Designing a minibinder against Onchocercidae macrophage migration inhibitory factor

Target sequence: MPLITLASNVPASRFPSDFNVQFTELMAKILGKPTSRILLLVMPNAQLSHGTTENPSCLTVVSLIY

Starting binder: MSDELSKEEFKKRIKEGFERITEFIKTFGPKVSPDQQKEIQEIIDLYEEQFEELEKDEDASIEELIQAVLAFIADLLQVILGAA

The two are predicted to dock like this:
């Protein structure tokens, strides 16, 4: 079962209130899995940088979990 | 990964996925400016070209194809999240 982690240095309020539902449905379609087989973790307010800058950014990682 | 996810089926899902990514971007509606929408379209156009090259790469694994789609989604989200 894939775990999808989305880490970002922006505040949680920047994400739509239905972000988890919408992103889960997107990934389910792309991966060919039902939404019940997708686990999504959203980590706003992270200390994320790109190069030497902390401009607004996003990191998406997929890993397999039990 | 599902047993249904062959390379041919995954390539079909990527093509359909561009449409769904566009729908996903619309959930950010009033949060993106016309300039950001133009930048998003440029990213979509670029990745459609890269997807055509990826379709020709018979050595690419399904895992590499998934990572390419995720990189595309991350680039789009970076533009959208920068619309503070």
């Amino acid at each position: 079962m894939p775990l999808i982690t989305l880490a970002s240095n922006v505040p949680a309020s920047r994400f739509p209130s239905d972000f988890n539902v919408q992103f889960t449905e997107l990934m389910a379609k792309i991966l060919g899995k039902p939404t019940s087989r997708i686990l999504l973790l959203v980590m706003p307010n992270a200390q994320l940088s790109h190069g030497t800058t902390e401009n607004p950014s996003c990191l998406t990682v997929v890993s397999l979990i039990y | 990964m599902s047993d249904e996810l062959s390379k041919e089926e995954f390539k079909k899902r990527i093509k359909e996925g561009f449409e769904r990514i566009t729908e996903f971007i619309k959930t950010f509606g009033p949060k993106v400016s016309p300039d950001q929408q133009k930048e998003i379209q440029e990213i979509i156009d670029l990745y459609e070209e890269q997807f055509e090259e990826l379709e020709k790469d018979e050595d690419a694994s399904i895992e590499e194809l998934i990572q390419a789609v995720l990189a595309f989604i991350a680039d789009l989200l970076q533009v959208i999240l920068g619309a503070a």

Nobody measured binding here, and every structure and effect described is a computational prediction.

Candidate 1. The mutation was binder Phe28 to Gln, in helix 1, where the ring had rested on target Pro16 and Phe19. The candidate was predicted to bind better and became the running best. Gln28 kept both partners, and binder Leu77 gained contact with target Phe19, although binder Ile80 lost a backbone hydrogen bond to target Arg14. A slimmer, flexible side chain may have let the binder settle better around Phe19.

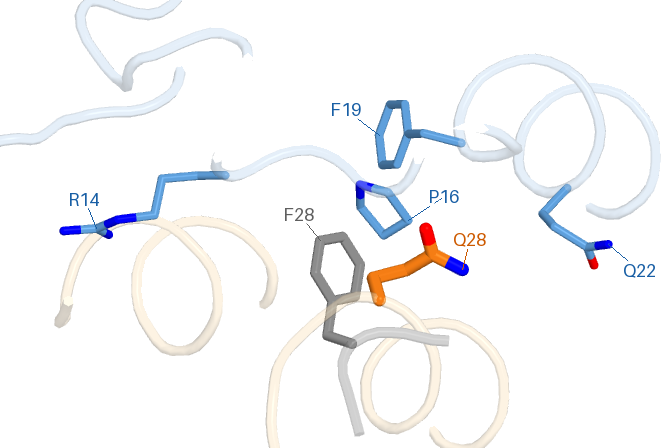
Phe28 to Gln near target Arg14, Pro16, Phe19 and Gln22, with the old side chain gray, the new one orange and target residues blue. The close-ups each come from a single predicted structure, whose polar contacts are dashed; the description keeps to bonds found in a majority of the models.

Candidate 2. This combined binder Arg13 to Leu, Ala74 to Met, Leu77 to Ile and Leu81 to Asn. Arg13 had hydrogen-bonded to the backbone of target Lys29 and touched Gly32, while Ala74 had no steady partner. Leu77 had lain against target Phe19, and Leu81 against Phe15, with a backbone hydrogen bond to Arg14. The combination was predicted to bind far worse. No reliable binding pose emerged. Putting polar Asn beside a target aromatic ring was one plausible cost among several.

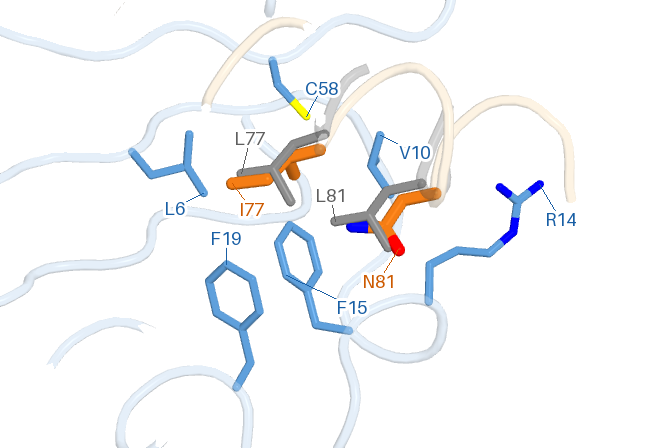
Leu81 to Asn and Leu77 to Ile, overlaid on the earlier pose, with target Leu6, Val10, Arg14, Phe15, Phe19 and Cys58.

Candidate 3. Binder Glu4 to Ser changed a helix 1 residue that had no lasting target contact. Predicted binding stayed about the same, and the mutation was not kept. Ser4 found no partner either, and the loss of contact between binder Phe10 and target Leu31 had little apparent effect.

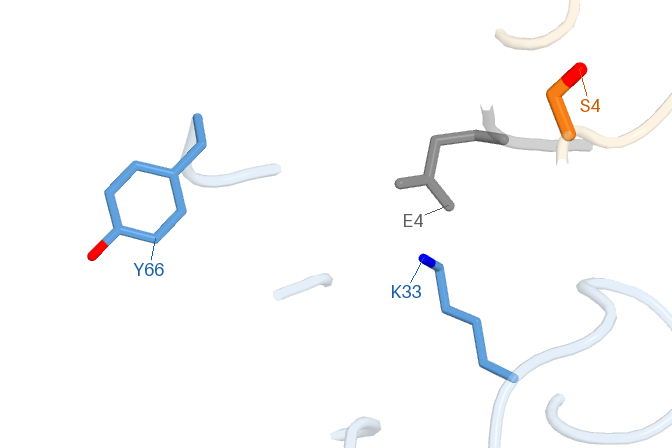
Glu4 to Ser, shown with target Lys33 and Tyr66.

Candidate 4. The binder mutations were Phe24 to Trp, Glu63 to Arg, Leu70 to Val and Gln78 to Arg. Phe24 had nestled among Phe19, Gln22, Phe23 and Leu26 of a target helix. Glu63 had touched target Ile65, Leu70 had touched Met27, and Gln78 had grazed Ser57 and Cys58. This candidate was predicted to bind far worse and could not be placed confidently on the target. Trp may have been too bulky for the Phe24 site, but the added positive charges or the shorter Val could also have been responsible.

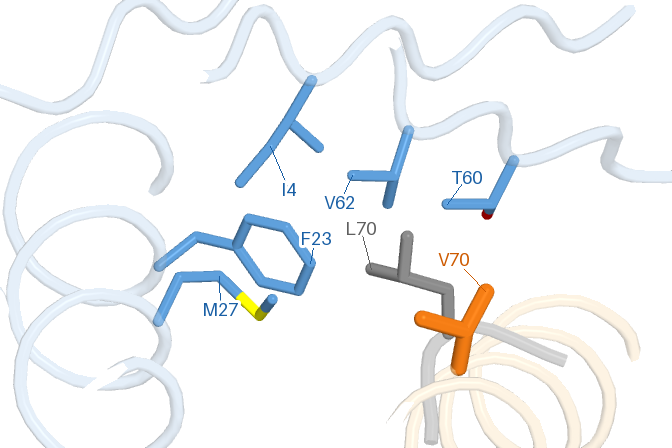
Leu70 to Val, with target Ile4, Phe23, Met27, Thr60 and Val62.

Candidate 5. Binder Leu46 to Arg came with Gly82 to Ala. Leu46, in helix 2, had no steady target contact, and Gly82, at the end of helix 3, had only brushed target Val10 and Arg14. The pair was predicted to bind worse. Arg46 still made no contact, while Ala82 pressed on target Pro56. The added methyl might have shifted the helix end, or the new charge might have disturbed the binder's own packing.

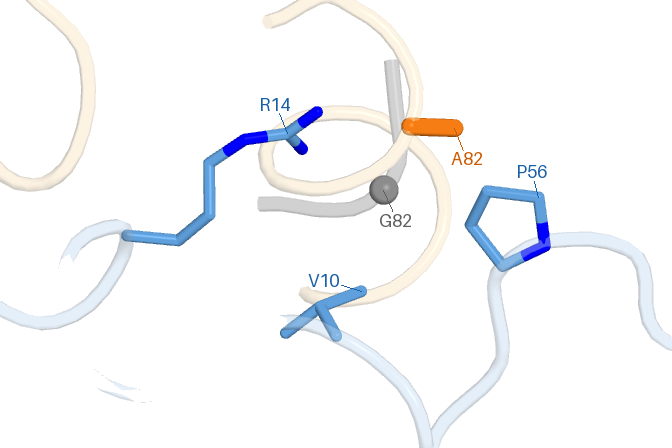
Gly82 to Ala, with target Val10, Arg14 and Pro56.

Candidate 6. Here the binder carried Ser6 to Glu, Glu8 to Ala, Gln78 to Glu and Ala84 to Asn. Of the old residues, only Gln78 had reached the target, lightly touching Ser57 and Cys58. The set was predicted to bind better, and all of it entered the running best. Glu78 packed more fully against those same residues, and the other new side chains stayed off the interface. Binder Leu70 gained target Val62 and Leu77 gained Leu59, while Arg13 lost its hydrogen bond to Lys29. Helix 3 seemed to sit closer to the target strand, though no single mutation could be credited.

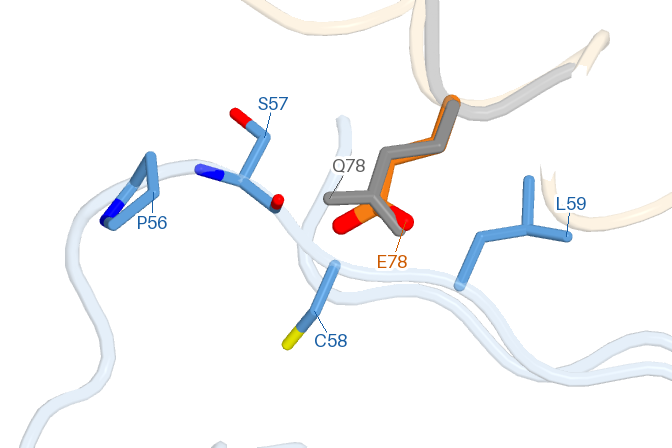
Gln78 to Glu, with target Pro56, Ser57, Cys58 and Leu59.

Candidate 7. Binder Gly82 to Ala was tried alone, where the glycine had skimmed target Val10, Arg14 and Ser57. It was predicted to bind worse, so Gly82 stayed. Ala82 again leaned on target Pro56, and helix 3 lost contacts from Leu70 to target Ser63, Ala74 to Val61 and Glu78 to Cys58. In this background, the methyl may have levered the helix away from the strand.

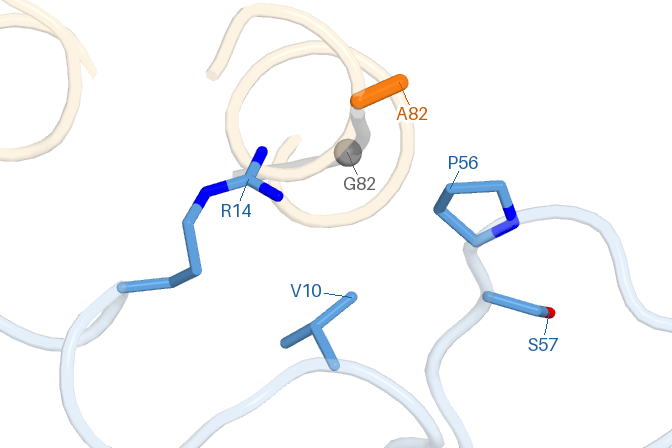
Gly82 to Ala, with target Val10, Arg14, Pro56 and Ser57.

Candidate 8. This brought together binder Asp3 to Gln, Leu5 to Arg, Phe10 to Leu and Gly29 to Phe. Phe10 had covered target Ile30 and Leu31, and the others had no regular partners. Predicted to bind better, the candidate took over as the running best. Leu10 kept only Leu31, and Gln3 and Arg5 stayed clear of the target. Phe29, in the loop after helix 1, settled on target Pro16 and Phe19, while binder Gln28 added contact with Gln22 and a hydrogen bond to Asp18. Binder Leu77 lost target Phe19, and Glu78 lost Cys58. An aromatic ring covering that nonpolar patch was an appealing explanation, but it was never isolated.

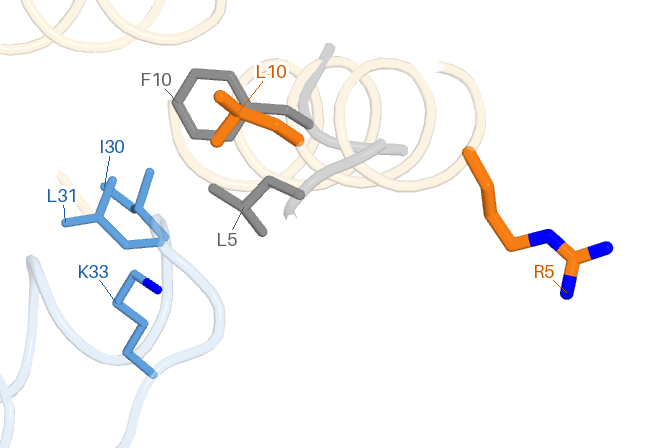
Phe10 to Leu and Leu5 to Arg, with target Ile30, Leu31 and Lys33.

Candidate 9. The mutations were binder Arg20 to Leu and Ile21 to Val, both in helix 1. Arg20 had lain against the similarly charged target Lys29, and Ile21 against Leu26 and Ile30. The pair was predicted to bind about equally well and was set aside. Leu20 still touched Lys29, Val21 reached only Leu26, and binder Leu77 picked up target Cys58. Relief of charge repulsion may have been offset by lost packing, or neither may have mattered much.

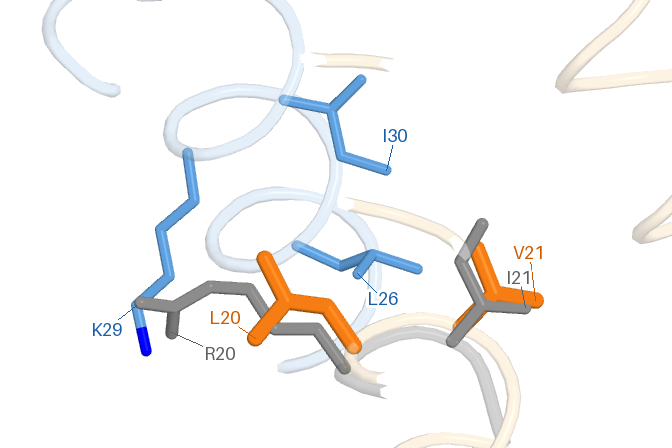
Arg20 to Leu and Ile21 to Val, with target Leu26, Lys29 and Ile30.

Candidate 10. Helix 1 of the binder received Leu10 to Pro, Arg13 to Pro, Ile14 to Phe and Gln28 to Asn. Leu10 had touched target Leu31, and Ile14 had grazed Ile30. Arg13 had packed against Ile30 and Gly32 and hydrogen-bonded to the backbone of Ile30 and Leu31. Gln28 had spanned Pro16, Phe19 and Gln22, with a hydrogen bond to Asp18. The result was predicted to bind far worse. Binder positions 10, 13 and 14 lost touch with the target, and the shorter Asn28 kept only Pro16, though Leu77 gained Cys58. Proline cannot donate a helical backbone hydrogen bond, so a distorted helix 1 was a likely contributor.

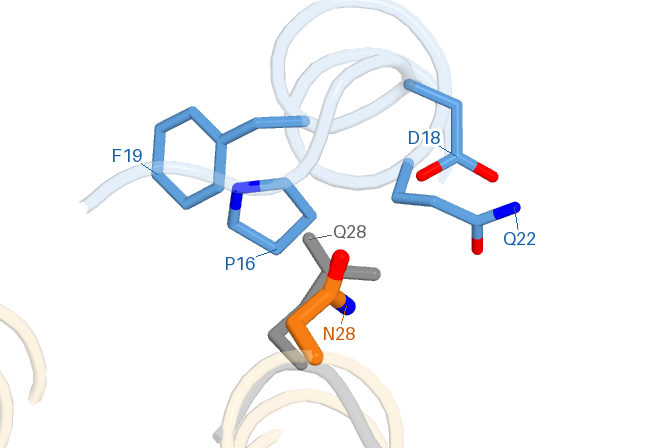
Gln28 to Asn, with target Pro16, Asp18, Phe19 and Gln22.

Candidate 11. Binder Arg20 to Leu, beside target Lys29, was paired with Leu70 to Ser. Leu70 had packed against target Ile4, Met27 and Val62 and made a backbone hydrogen bond to Thr60. Predicted binding was essentially unchanged, and the running best stood. Leu20 only skimmed target Leu26 and Lys29, Ser70 touched just Thr60, and binder Leu10 lost Leu31. New contacts may have compensated: binder Ile66 reached target Leu64, Leu77 reached Cys58, and Glu78 hydrogen-bonded to His50.

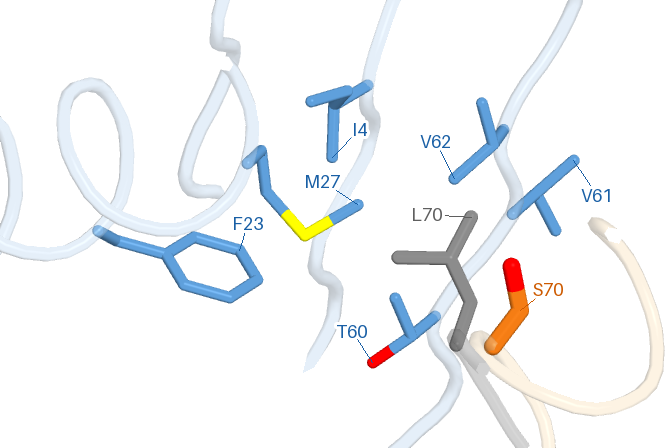
Leu70 to Ser, with target Ile4, Phe23, Met27, Thr60, Val61 and Val62.

Candidate 12. This one had binder Arg20 to Glu, Ile21 to Arg, Glu63 to Leu and Glu78 to Ile. Arg20 had adjoined target Lys29, Ile21 had rested on Leu26 and Ile30, Glu63 had brushed Val62, and Glu78 had packed on and hydrogen-bonded to Ser57. It was predicted to bind far worse, with no dependable pose. Any attraction between Glu20 and Lys29 may have been outweighed by placing charged Arg21 on a hydrophobic patch, or by losing the polar partner of Ser57.

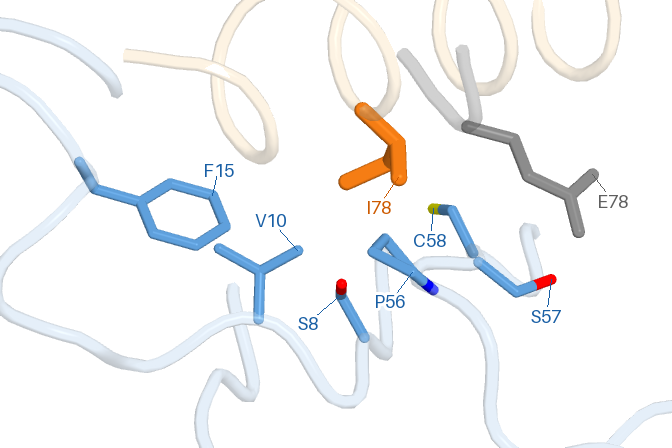
Glu78 to Ile, with target Ser8, Val10, Phe15, Pro56, Ser57 and Cys58.

Candidate 13. The sole mutation was binder Leu77 to Thr, in helix 3, where the leucine had reached Leu6 on a target strand. This candidate was predicted to bind far worse. Thr77 touched target Cys58 instead, and binder Gln28 lost its hydrogen bond to Asp18. Threonine is shorter, partly polar and branched next to the backbone, so it probably filled this nonpolar site poorly. The same branching might have hurt Ile77 in candidate 2.

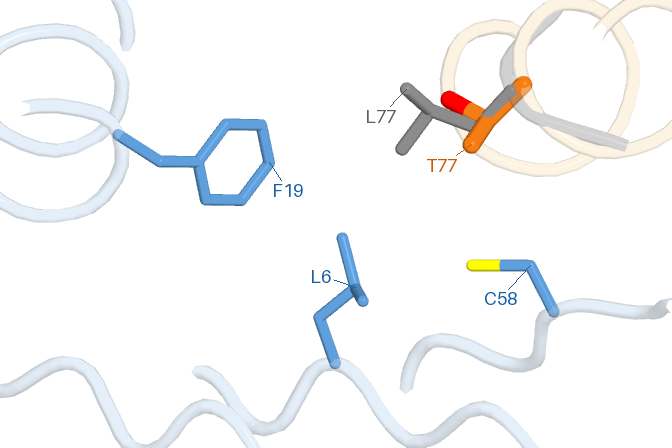
Leu77 to Thr, with target Leu6, Phe19 and Cys58.

Candidate 14. The binder took Ile14 to Leu, Phe24 to Met, Gln67 to Asn and Leu70 to Ile. Ile14 had lightly touched target Ile30, and Gln67 the strand from Thr60 to Val62. Phe24 had sat among Phe19, Gln22, Phe23 and Leu26, while Leu70 had met Ile4, Met27, Thr60 and Val62. The set was predicted to bind far worse. Without a trustworthy pose, the cause remained open. Since position 70 had tolerated Ser, losing the Phe24 ring was a reasonable suspect, though branched Ile70 could also have fitted badly.

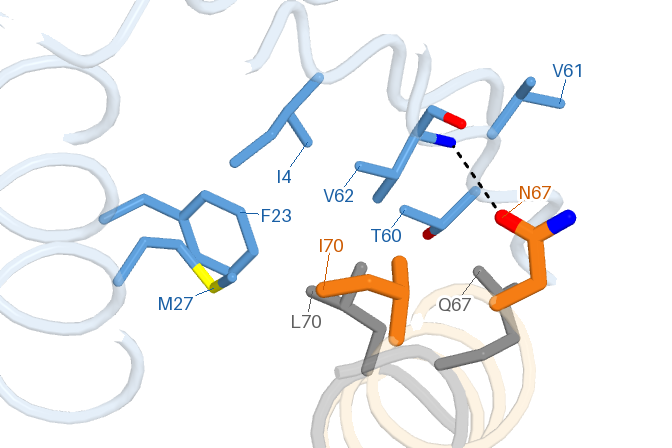
Leu70 to Ile and Gln67 to Asn, with target Ile4, Phe23, Met27, Thr60, Val61 and Val62.

Candidate 15. Binder Ile80 to Val accompanied Gly82 to Ala. Ile80 had made a backbone hydrogen bond to target Arg14, and Gly82 had grazed Pro56. Together they were predicted to bind better, and both joined the running best. Val80 only brushed Arg14, and binder Leu77 regained target Phe19. Ala82 now merely skimmed Pro56, unlike in candidates 5 and 7. The smaller Val80, or mutations kept since then, may have let the helix end accommodate the methyl.

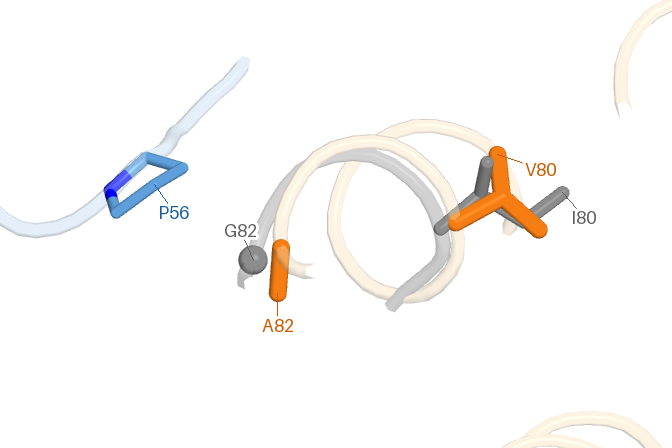
Gly82 to Ala and Ile80 to Val, with target Pro56.

Candidate 16. The mutations were binder Arg20 to Asn, Gln28 to Met, Glu63 to Asp and Leu70 to Phe. Arg20 had touched target Lys29, Gln28 had covered Pro16, Phe19 and Gln22, and Glu63 had grazed Val62. Leu70 had contacted Ile4, Met27, Thr60 and Val62. This candidate was predicted to bind worse and was dropped. Asn20 only brushed target Leu26 and Lys29, and Asp63 lost contact. Met28 added Asp18, while Phe70 kept the same neighbors without the backbone hydrogen bond to Thr60. Binder Ile73 gained target Met27, and Leu81 gained Cys58. These contacts did not clearly explain the decline.

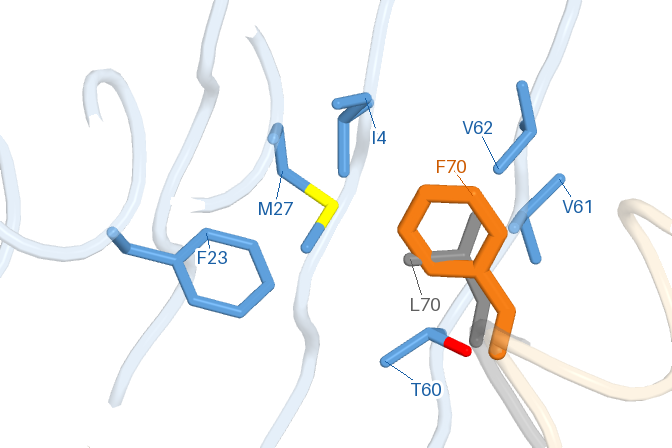
Leu70 to Phe, with target Ile4, Phe23, Met27, Thr60, Val61 and Val62.

The best design overall was candidate 15, which also carried the mutations from candidates 1, 6 and 8. It was predicted to bind far better than the starting binder, with a confidently modelled interface.

Final binder: MSQEREKAELKKRIKEGFERITEFIKTQFPKVSPDQQKEIQEIIDLYEEQFEELEKDEDASIEELIQAVLAFIADLLEVVLAAN

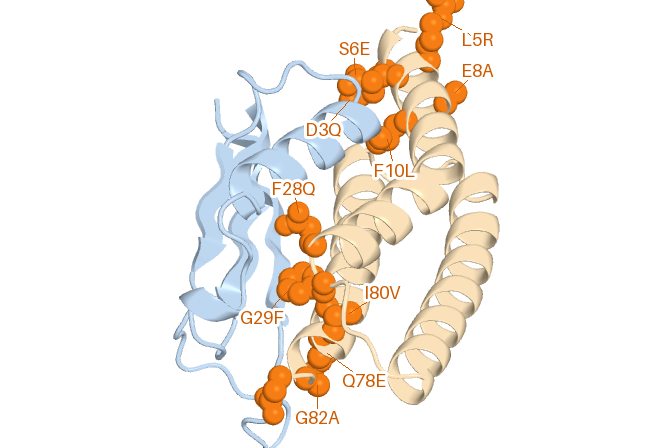
The final complex, with the target pale blue, the binder pale orange and side chains that differ from the start as orange spheres.

The predictions favored broad, mostly nonpolar coverage of the target helix running through Phe19, Phe23, Leu26 and Ile30. Binder Phe24 lay at its center, supported by hydrophobic Leu10, Ile21, Ile66, Val69 and Ile73. Near target Pro16 and Phe19, the preferred arrangement was a long polar Gln at binder position 28 beside an aromatic Phe29. On helix 3, the clearest preference was for Leu77, reaching target Leu6 and Phe19. Binder Leu81 covered target Val10 and Phe15, while polar Gln67 and Glu78 met the strand backbone and Ser57, respectively. Leu70 packed well but appeared replaceable by Ser, and removing the charge at binder position 20 brought no evident gain.

The predictions argued most directly against Thr at binder position 77, and against Ala82 in backgrounds where it pressed on target Pro56. Prolines in helix 1, replacements for Phe24, and charged or polar residues at binder positions 21 and 81 also looked best avoided, although those were seen only alongside other mutations.